# Substitutions in an antibody Fv modelled against a DUF4258 domain-containing protein

Target, a DUF4258 domain-containing protein from the TACK group: MGIKEIDFTAHAKEKLKRLMGLGVTKEKVLEIIRNPEKIVYGRYGRRIAQGLLTGELVLRIVYEENEKILVITVYPCRRERYK

Starting Fv (VH and VL, each numbered sequentially): VH: QVQLQQPGAEVVKPGASVRLSCKASGYTLTYFYNNWVKQRPGQGLEWIGNIFLGFDFRNHNEKFKSKATLTADTSSSTAYMQLSSLTSDDSAVYYCARLVVGALTESYWGQGTTLTVSS VL: DVQMTQSPASLSVSVGETVTITCRASENIRNSVAWYQQKQGKSPQLLVYAADKLAAGVPSRFSGSGSGTQYSLKINSLQSEDFGSYYCQHSWRTPSTFGSGTKLEIK

The predicted pose of the binder on its target:
């Protein structure tokens, strides 16, 4: 859609380091935010975008979207848990 | 600098168990899957399973689920695979490996442990 | 389980020829395919990841292609150091199955 600037909190950057072995990059995070399998609305106005990492794993991305996108945290889940 | 060190050989008797080791250096063990792969003489590669400690993911090929138990010790940066109730079919080279997933661009393999099950 | 059907099982070819090795997956694996080379007595080494991307240090005579269920490894202008065994592997789902292998021999 439109191109928004994306930032990551210090916490989200640390989570990305722990996820490097799953092939998760900032580019993958942006890809999922722009074309998610699923969007869930979290508490306090936050959004959760969900997208595939593999046939068995999804990445969940907690972010806020105003004039720019701020990624709060990311975490992987087994796909069956979040149907 | 990334290395996966395995003992070169193990000789064991049928019916016994053995624990194969894989010492990782040059990276943080908990950030990557540690994979185990079997190769019988003159045969292809068989994926046994893997472990990702950072998020407690453990996966097994069903063929090996009762044969192989995968563990790791983060303090020594060492992954282990225990093989139980050994038979001659278990004689093979066993590799530990860090394999590509998604956008990962590098793989690293141990040199393999040759396991001989012999009376 | 995703089965990887690799062909051919073996090839006898001369230096300078072009070869193509194929893998067919039993379901769509979303380009989650790696290709490995294994020399006799050595550990496998990565050639291609994500179906079509060359690993660092791999000569450009190697290339990967494909999508969905059909994937190929091509070696242009074969060199003497290219003889050995080749394997595809998917990383889409557990188990991460290897193809049965292709032995590339000098004619």
């Amino acid at each position: 859609m439109g191109i928004k600037e994306i930032d990551f909190t210090a916490h989200a950057k640390e989570k990305l380091k722990r996820l490097m072995g799953l092939g998760v990059t900032k580019e993958k995070v942006l890809e999922i935010i722009r074309n998610p399998e699923k969007i869930v609305y979290g508490r306090y106005g936050r959004r959760i975008a969900q997208g595939l990492l593999t046939g068995e794993l999804v990445l969940r991305i907690v972010y806020e979207e105003n004039e720019k996108i701020l990624v709060i945290t990311v975490y992987p889940c087994r796909r069956e848990r979040y149907k | 600098q990334v290395q996966l060190q395995q003992p070169g050989a193990e000789v064991v008797k049928p019916g016994a168990s053995v624990r194969l080791s894989c010492k990782a250096s040059g990276y943080t063990l908990t950030y990557f899957y540690n994979n185990w792969v079997k190769q019988r003489p003159g045969q292809g590669l068989e994926w046994i399973g893997n472990i990702f400690l950072g998020f407690d993911f453990r996966n097994h090929n069903e063929k090996f689920k009762s044969k192989a138990t995968l563990t790791a010790d983060t303090s020594s940066s060492t992954a282990y695979m225990q093989l139980s109730s050994l038979t001659s079919d278990d004689s093979a080279v066993y590799y530990c490996a860090r394999l590509v997933v998604g956008a990962l661009t590098e793989s690293y393999w141990g040199q393999g442990t040759t396991l001989t099950v012999s009376s | 389980d995703v089965q990887m059907t690799q062909s051919p099982a073996s090839l006898s070819v001369s230096v300078g020829e072009t070869v193509t090795i194929t893998c067919r997956a039993s379901e769509n694996i979303r380009n989650s395919v790696a290709w490995y080379q294994q020399k006799q007595g050595k550990s496998p080494q990565l050639l291609v990841y994500a179906a079509d991307k060359l690993a660092a240090g791999v000569p450009s005579r190697f290339s990967g292609s494909g999508s969905g269920t059909q994937y190929s490894l091509k070696i242009n202008s074969l060199q003497s150091e290219d003889f050995g065994s080749y394997y595809c592997q998917h990383s889409w789902r557990t188990p991460s199955t290897f193809g049965s292998g292709t032995k590339l021999e000098i004619k």

All structures and binding outcomes were computational predictions, not measurements.

## Design 1: VH G54W + VH F55M

The predicted interface after G54W + F55M was less stable than that of the starting Fv, which remained the current lead. In CDR-H2, VH F55 had packed against target R18, L19 and P76, whereas methionine reached only P76. VH W54 added a contact with R18, but VH N59 lost its hydrogen bond to target R78. Neither substitution was tested alone.

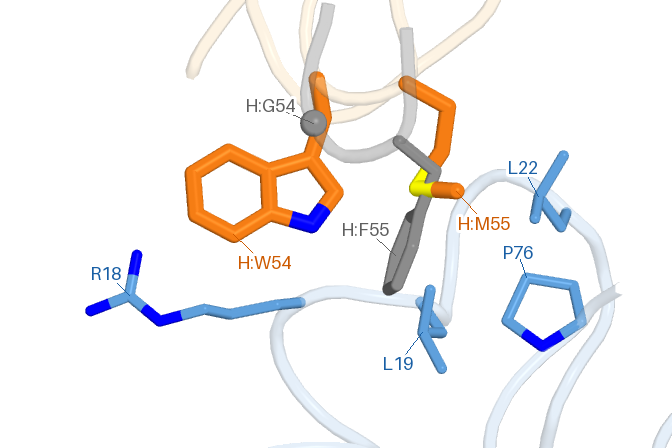
VH G54W + F55M beside target R18, L19, L22 and P76, with old side chains gray, new ones orange and target residues blue. Throughout, dashed lines are the polar contacts of just the one model drawn; only those that persist from model to model count as bonds in the text.

## Design 2: VH Y31N

For predicted binding, Y31N was inconsequential, and it was not kept. The CDR-H1 tyrosine had lain against target K17, R18 and M20 on a helix and formed a backbone hydrogen bond with G21. Asparagine only grazed R18 and G21. A new backbone hydrogen bond between VH A103 and target G23 may have compensated.

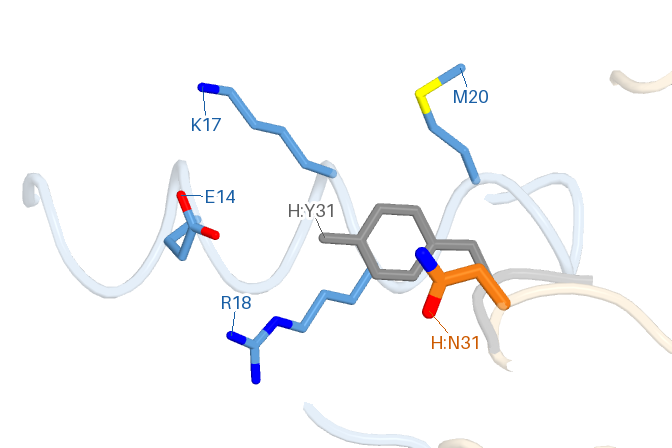
VH Y31N with target E14, K17, R18 and M20.

## Design 3: VH V101A + VL T94R

V101A + T94R underperformed the current lead in the predictions. In CDR-L3, VL R94 replaced the threonine's hydrogen bonds to target E56 with a salt bridge, but also brought positive charge near target R78, which may have offset that attraction. In CDR-H3, VH A101 lost the valine's light contacts with target L22 and T54, so either change could have contributed.

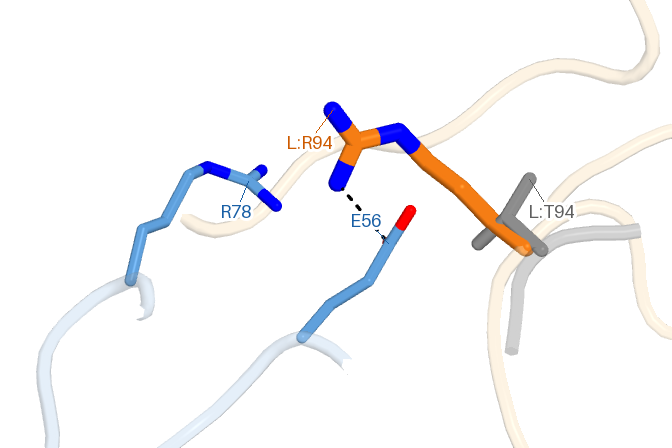
VL T94R with target E56 and R78.

## Design 4: VH Y33Q + VH F57I

With Y33Q + F57I, the Fv was expected to bind far less avidly, and it could not be placed reliably on the target. VH Y33 in CDR-H1 had packed on target L22, and VH F57 in CDR-H2 on target L57, P76 and R78. Removing both rings probably left too little cover for this largely nonpolar surface.

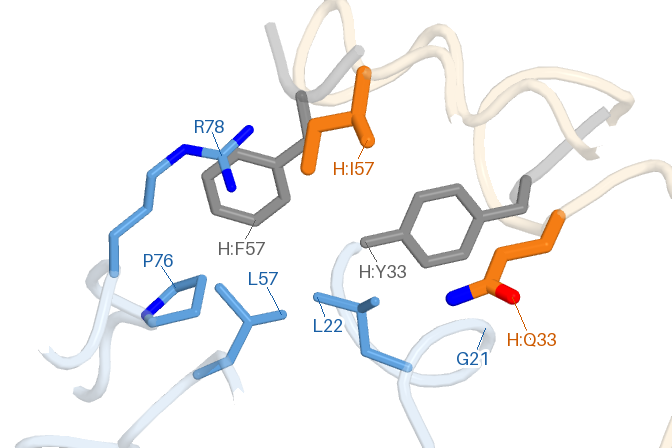
VH Y33Q + F57I with target G21, L22, L57, P76 and R78.

## Design 5: VH L104V

The modelled interface after L104V was more stable, and this design became the current lead. The CDR-H3 leucine had contacted target G21 and G23. Valine kept G21, while neighbouring VH A103 took over G23. Because glycines leave the backbone exposed, a shorter side chain may have let the loop settle closer to the end of the helix.

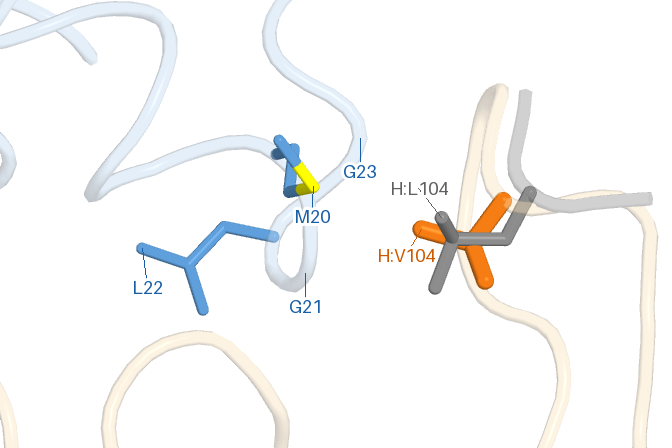
VH L104V with target M20, G21, L22 and G23.

## Design 6: VL W92L

W92L was harmful to predicted binding and was dropped. The CDR-L3 tryptophan had packed on target T54 and G55 and formed a backbone hydrogen bond with G55, which leucine scarcely reached. VL R93 also lost its packing on target E56. The broad, flat indole appeared to suit this junction of strand and loop better than a branched aliphatic group.

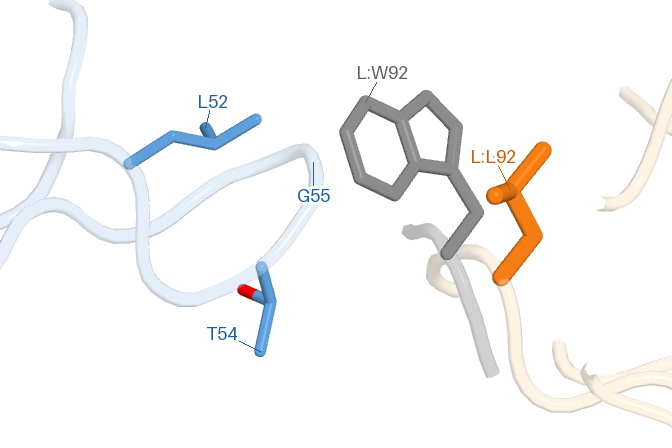
VL W92L with target L52, T54 and G55.

## Design 7: VH Y31W + VH F52D

Y31W + F52D fell far below the current lead in predicted binding and yielded no dependable model of the complex. VH Y31 had lain along the target helix, and VH F52 in CDR-H2 had covered target G21 and L22. Burying a carboxylate against leucine would be costly, making F52D the likelier cause, although the bulkier VH W31 could not be excluded.

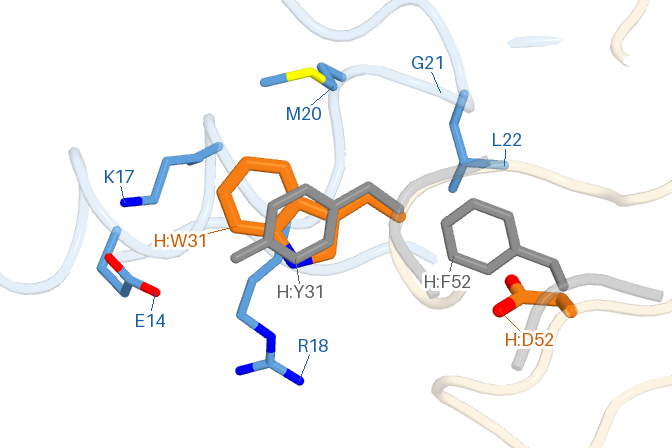
VH Y31W + F52D, laid onto the earlier design's pose, with target E14, K17, R18, M20, G21 and L22.

## Design 8: VH G102P + VL R93F

With G102P + R93F, the Fv was predicted to bind more avidly, and both substitutions were carried forward. VH G102 had made no persistent contact, whereas proline packed on target T54 and may have stiffened CDR-H3. VL F93 retained the arginine's contact with target G55, though not E56. Packing also spread, with VH F52 reaching target L19 and VL W92 reaching target L53. The gain could not be assigned to either substitution.

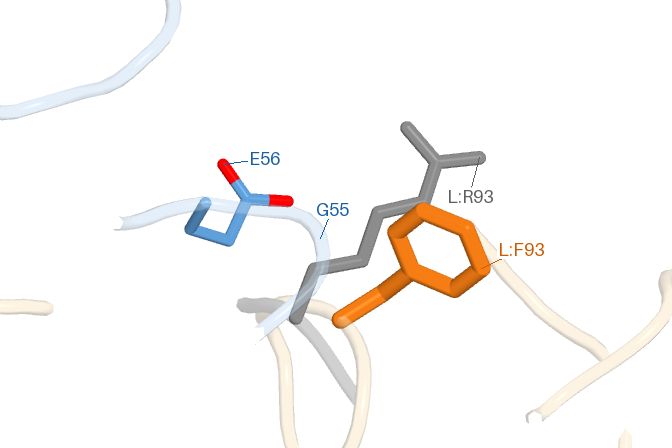
VL R93F with target G55 and E56.

## Design 9: VH F52Y + VL W92T

The computed interface after F52Y + W92T was far less stable than the current lead's. VH Y52 gained hydrogen bonds to the backbone of target R18 and G21 but lost contact with L19. VL T92 kept the backbone hydrogen bond to target G55 while giving up all packing along L52 to G55. The added polar contacts apparently did not make up for the lost packing.

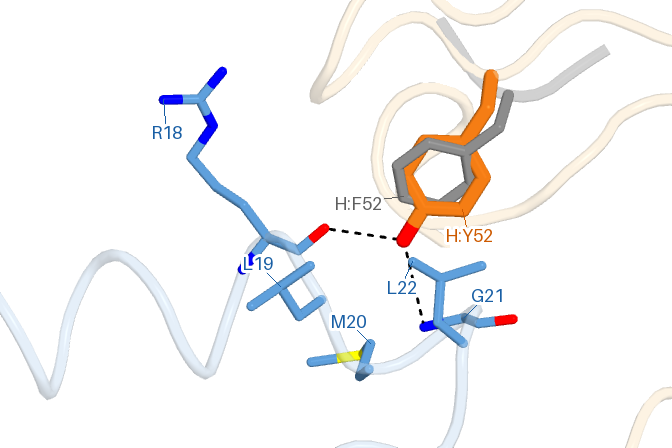
VH F52Y with target R18, L19, M20, G21 and L22.

## Design 10: VH F57N

F57N made little difference to predicted binding and was not kept. Asparagine exchanged the ring's packing on target L57 and P76 for a hydrogen bond to R78, while VH F55 left target L19 and picked up L57 and C77. The ring at VH 57 was thus replaceable, which cast suspicion on Y33Q in design 4, although isoleucine need not behave like asparagine.

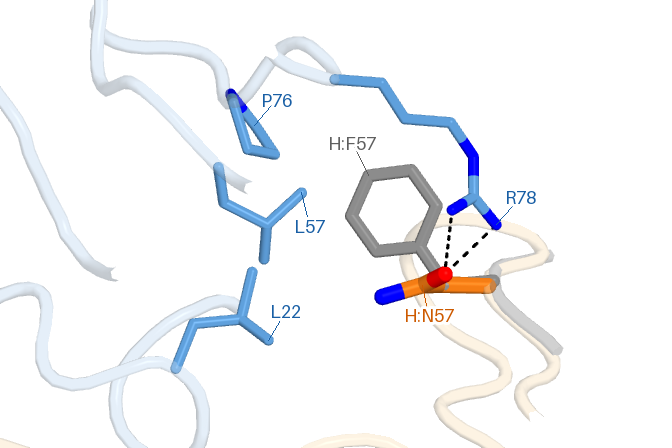
VH F57N with target L22, L57, P76 and R78.

## Design 11: VH Y33R + VL W92L

Y33R + W92L ranked far below the current lead in predicted binding. VH R33 still touched target L22, but placed a charge beside that nonpolar residue. VL L92 lost the packing along target L52 to G55, and VL T94 lost its backbone hydrogen bond to target E56. W92L alone had cost less on an earlier lead, suggesting that Y33R added to the penalty.

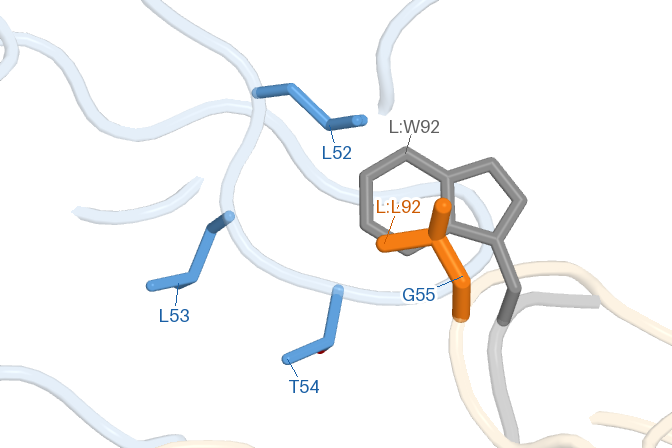
VL W92L with target L52, L53, T54 and G55.

## Design 12: VH F55V + VH A103G

With F55V + A103G, the Fv was expected to bind more avidly, and this design became the current lead. VH V55 kept target P76 but relinquished L19, and VH G103 only brushed target G23, on which alanine had packed. These reduced contacts did not explain the gain. Since methionine had also lost L19 in design 1, that loss alone did not appear to decide the outcome.

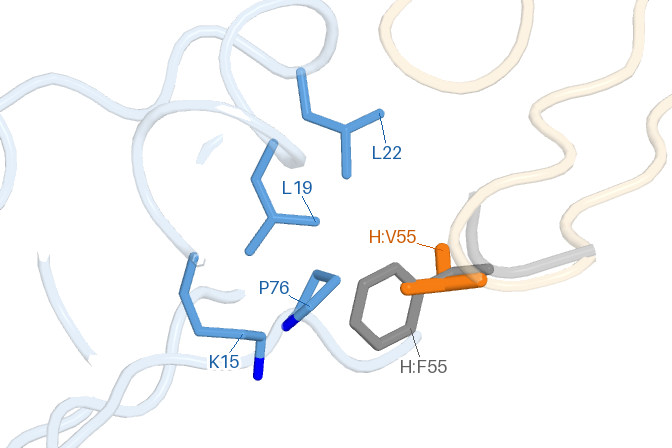
VH F55V with target K15, L19, L22 and P76.

## Design 13: VL F93I

The predicted interface after F93I was about as stable as before, and the current lead was unchanged. Isoleucine packed on target G55 and E56, as phenylalanine did in that lead, so this loop contact did not seem to require a ring.

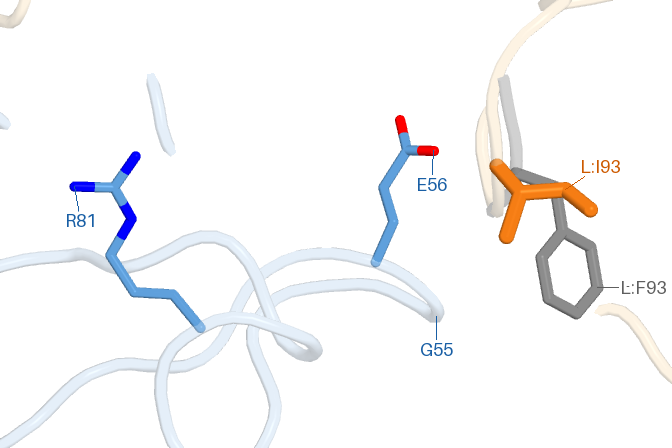
VL F93I with target G55, E56 and R81.

## Design 14: VH Y33M + VH F52W

Y33M + F52W was strongly harmful to predicted binding. Both new side chains still touched target L22, but VH W52 lost the phenylalanine's contact with G21, and VH F57 lost target R78. These modest changes did not fully account for so large a drop. The fit around L22 may have depended on shape as well as hydrophobicity.

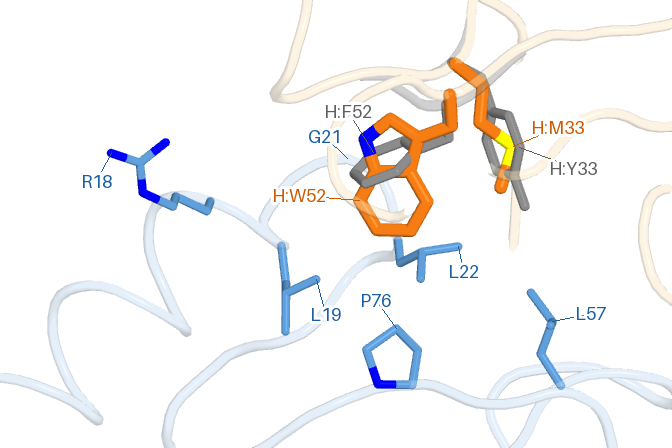
VH Y33M + F52W with target R18, L19, G21, L22, L57 and P76.

## Design 15: VH G103R + VL F93I

G103R + F93I roughly matched the current lead in the predictions and was not adopted. Unlike glycine, VH R103 formed hydrogen bonds to the backbone of target G23 and L53 and packed on G23 and K28. Repulsion from the positively charged K28 may have cancelled these gains. VL I93, neutral on its own, here contacted only target G55.

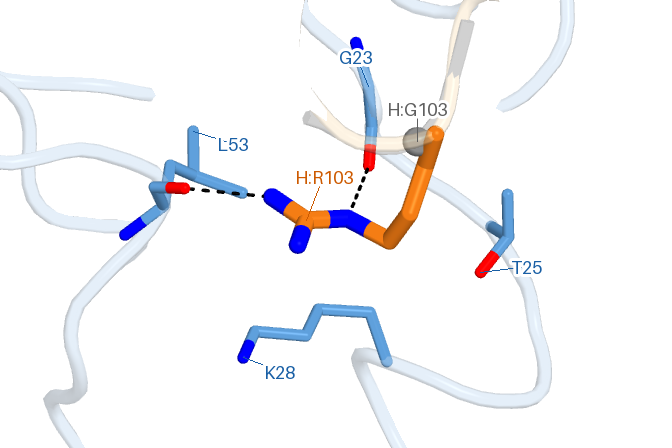
VH G103R with target G23, T25, K28 and L53.

## Design 16: VH Y31Q + VL W92H

With Y31Q + W92H, the Fv was predicted to bind less avidly, and the pair was dropped. VH Q31 kept the backbone hydrogen bond to target G21 but lost packing on K17 and R18. VL H92 added a hydrogen bond to the target G55 backbone but no longer reached L52 or L53. Given the earlier tolerance of Y31N, the smaller ring at VL 92 was the more probable cause.

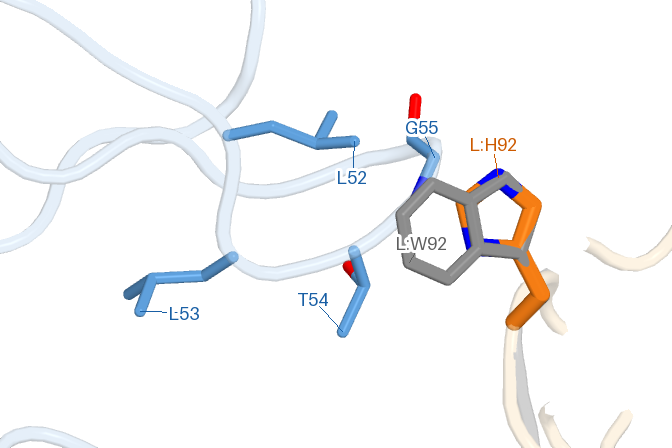
VL W92H with target L52, L53, T54 and G55.

## Design 17: VL F93H

The modelled interface after F93H was about as stable as the current lead's, and phenylalanine was retained. Histidine lost contact with target G55, packed on E56 and formed a hydrogen bond to it, while VL T94 lost one to the same glutamate. In effect, one polar partner appeared to replace another.

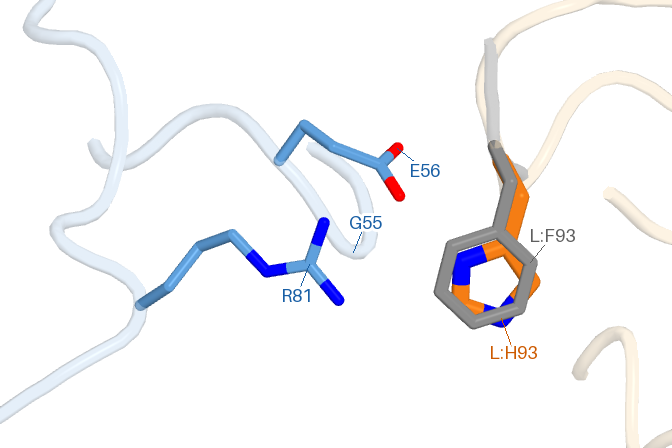
VL F93H with target G55, E56 and R81.

## Design 18: VH Y31H

For predicted binding, Y31H was essentially neutral, and it was not kept. Histidine reproduced the tyrosine's packing on target K17 and R18 and its backbone hydrogen bond with G21. Together with Y31N, this suggested that the position tolerated smaller polar side chains.

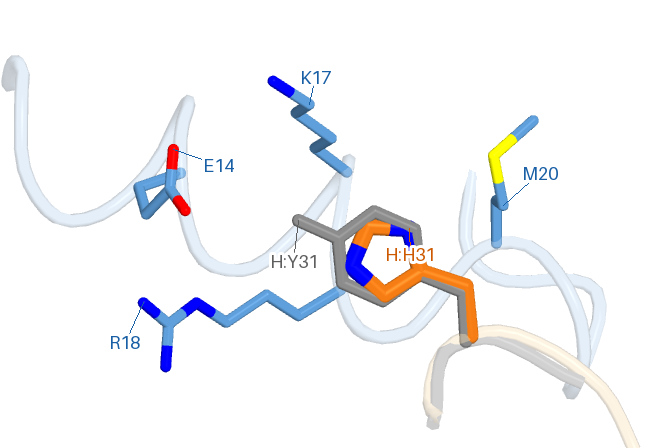
VH Y31H with target E14, K17, R18 and M20.

## Final design and what the predictions favored

Design 12 was the best overall, with a confidently modelled interface and far better predicted binding than the starting Fv. It carried VH F55V + G102P + A103G + L104V and VL R93F.

Final sequence: VH: QVQLQQPGAEVVKPGASVRLSCKASGYTLTYFYNNWVKQRPGQGLEWIGNIFLGVDFRNHNEKFKSKATLTADTSSSTAYMQLSSLTSDDSAVYYCARLVVPGVTESYWGQGTTLTVSS VL: DVQMTQSPASLSVSVGETVTITCRASENIRNSVAWYQQKQGKSPQLLVYAADKLAAGVPSRFSGSGSGTQYSLKINSLQSEDFGSYYCQHSWFTPSTFGSGTKLEIK

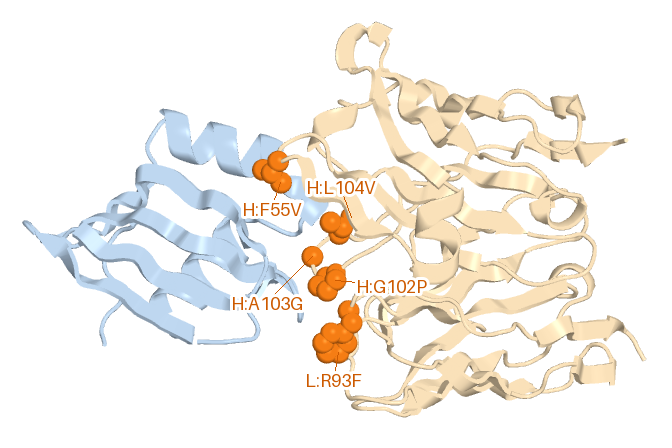
The final complex, with the target pale blue, the Fv pale orange and side chains that differ from the start as orange spheres.

The predictions favored aromatic cover on two parts of the target. Along the strand and loop from target L52 to G55, they favored the large ring of VL W92, whose replacement by leucine was harmful even alone. At the helix end, they favored VH Y33 on target L22 and VH F52 on target L19, G21 and L22. Every design altering either residue fared far worse, although each carried a second substitution.

Around these anchors, the favored side chains were compact: valine at VH 104 against target G21 and, as parts of paired changes, proline at VH 102 against target T54, valine at VH 55 against target P76 and glycine at VH 103. Polar contacts came from VL T94 to target E56 and from VH R58 and N59 to target R78. VH 31, VH 57 and VL 93 accepted both aromatic and polar residues.

The predictions argued against shrinking VL W92 and, less directly, against placing charge beside target L22 or an arginine at VL 94 near target R78. Extra hydrogen bonds and salt bridges brought no predicted gain when they came with lost packing or a nearby like charge.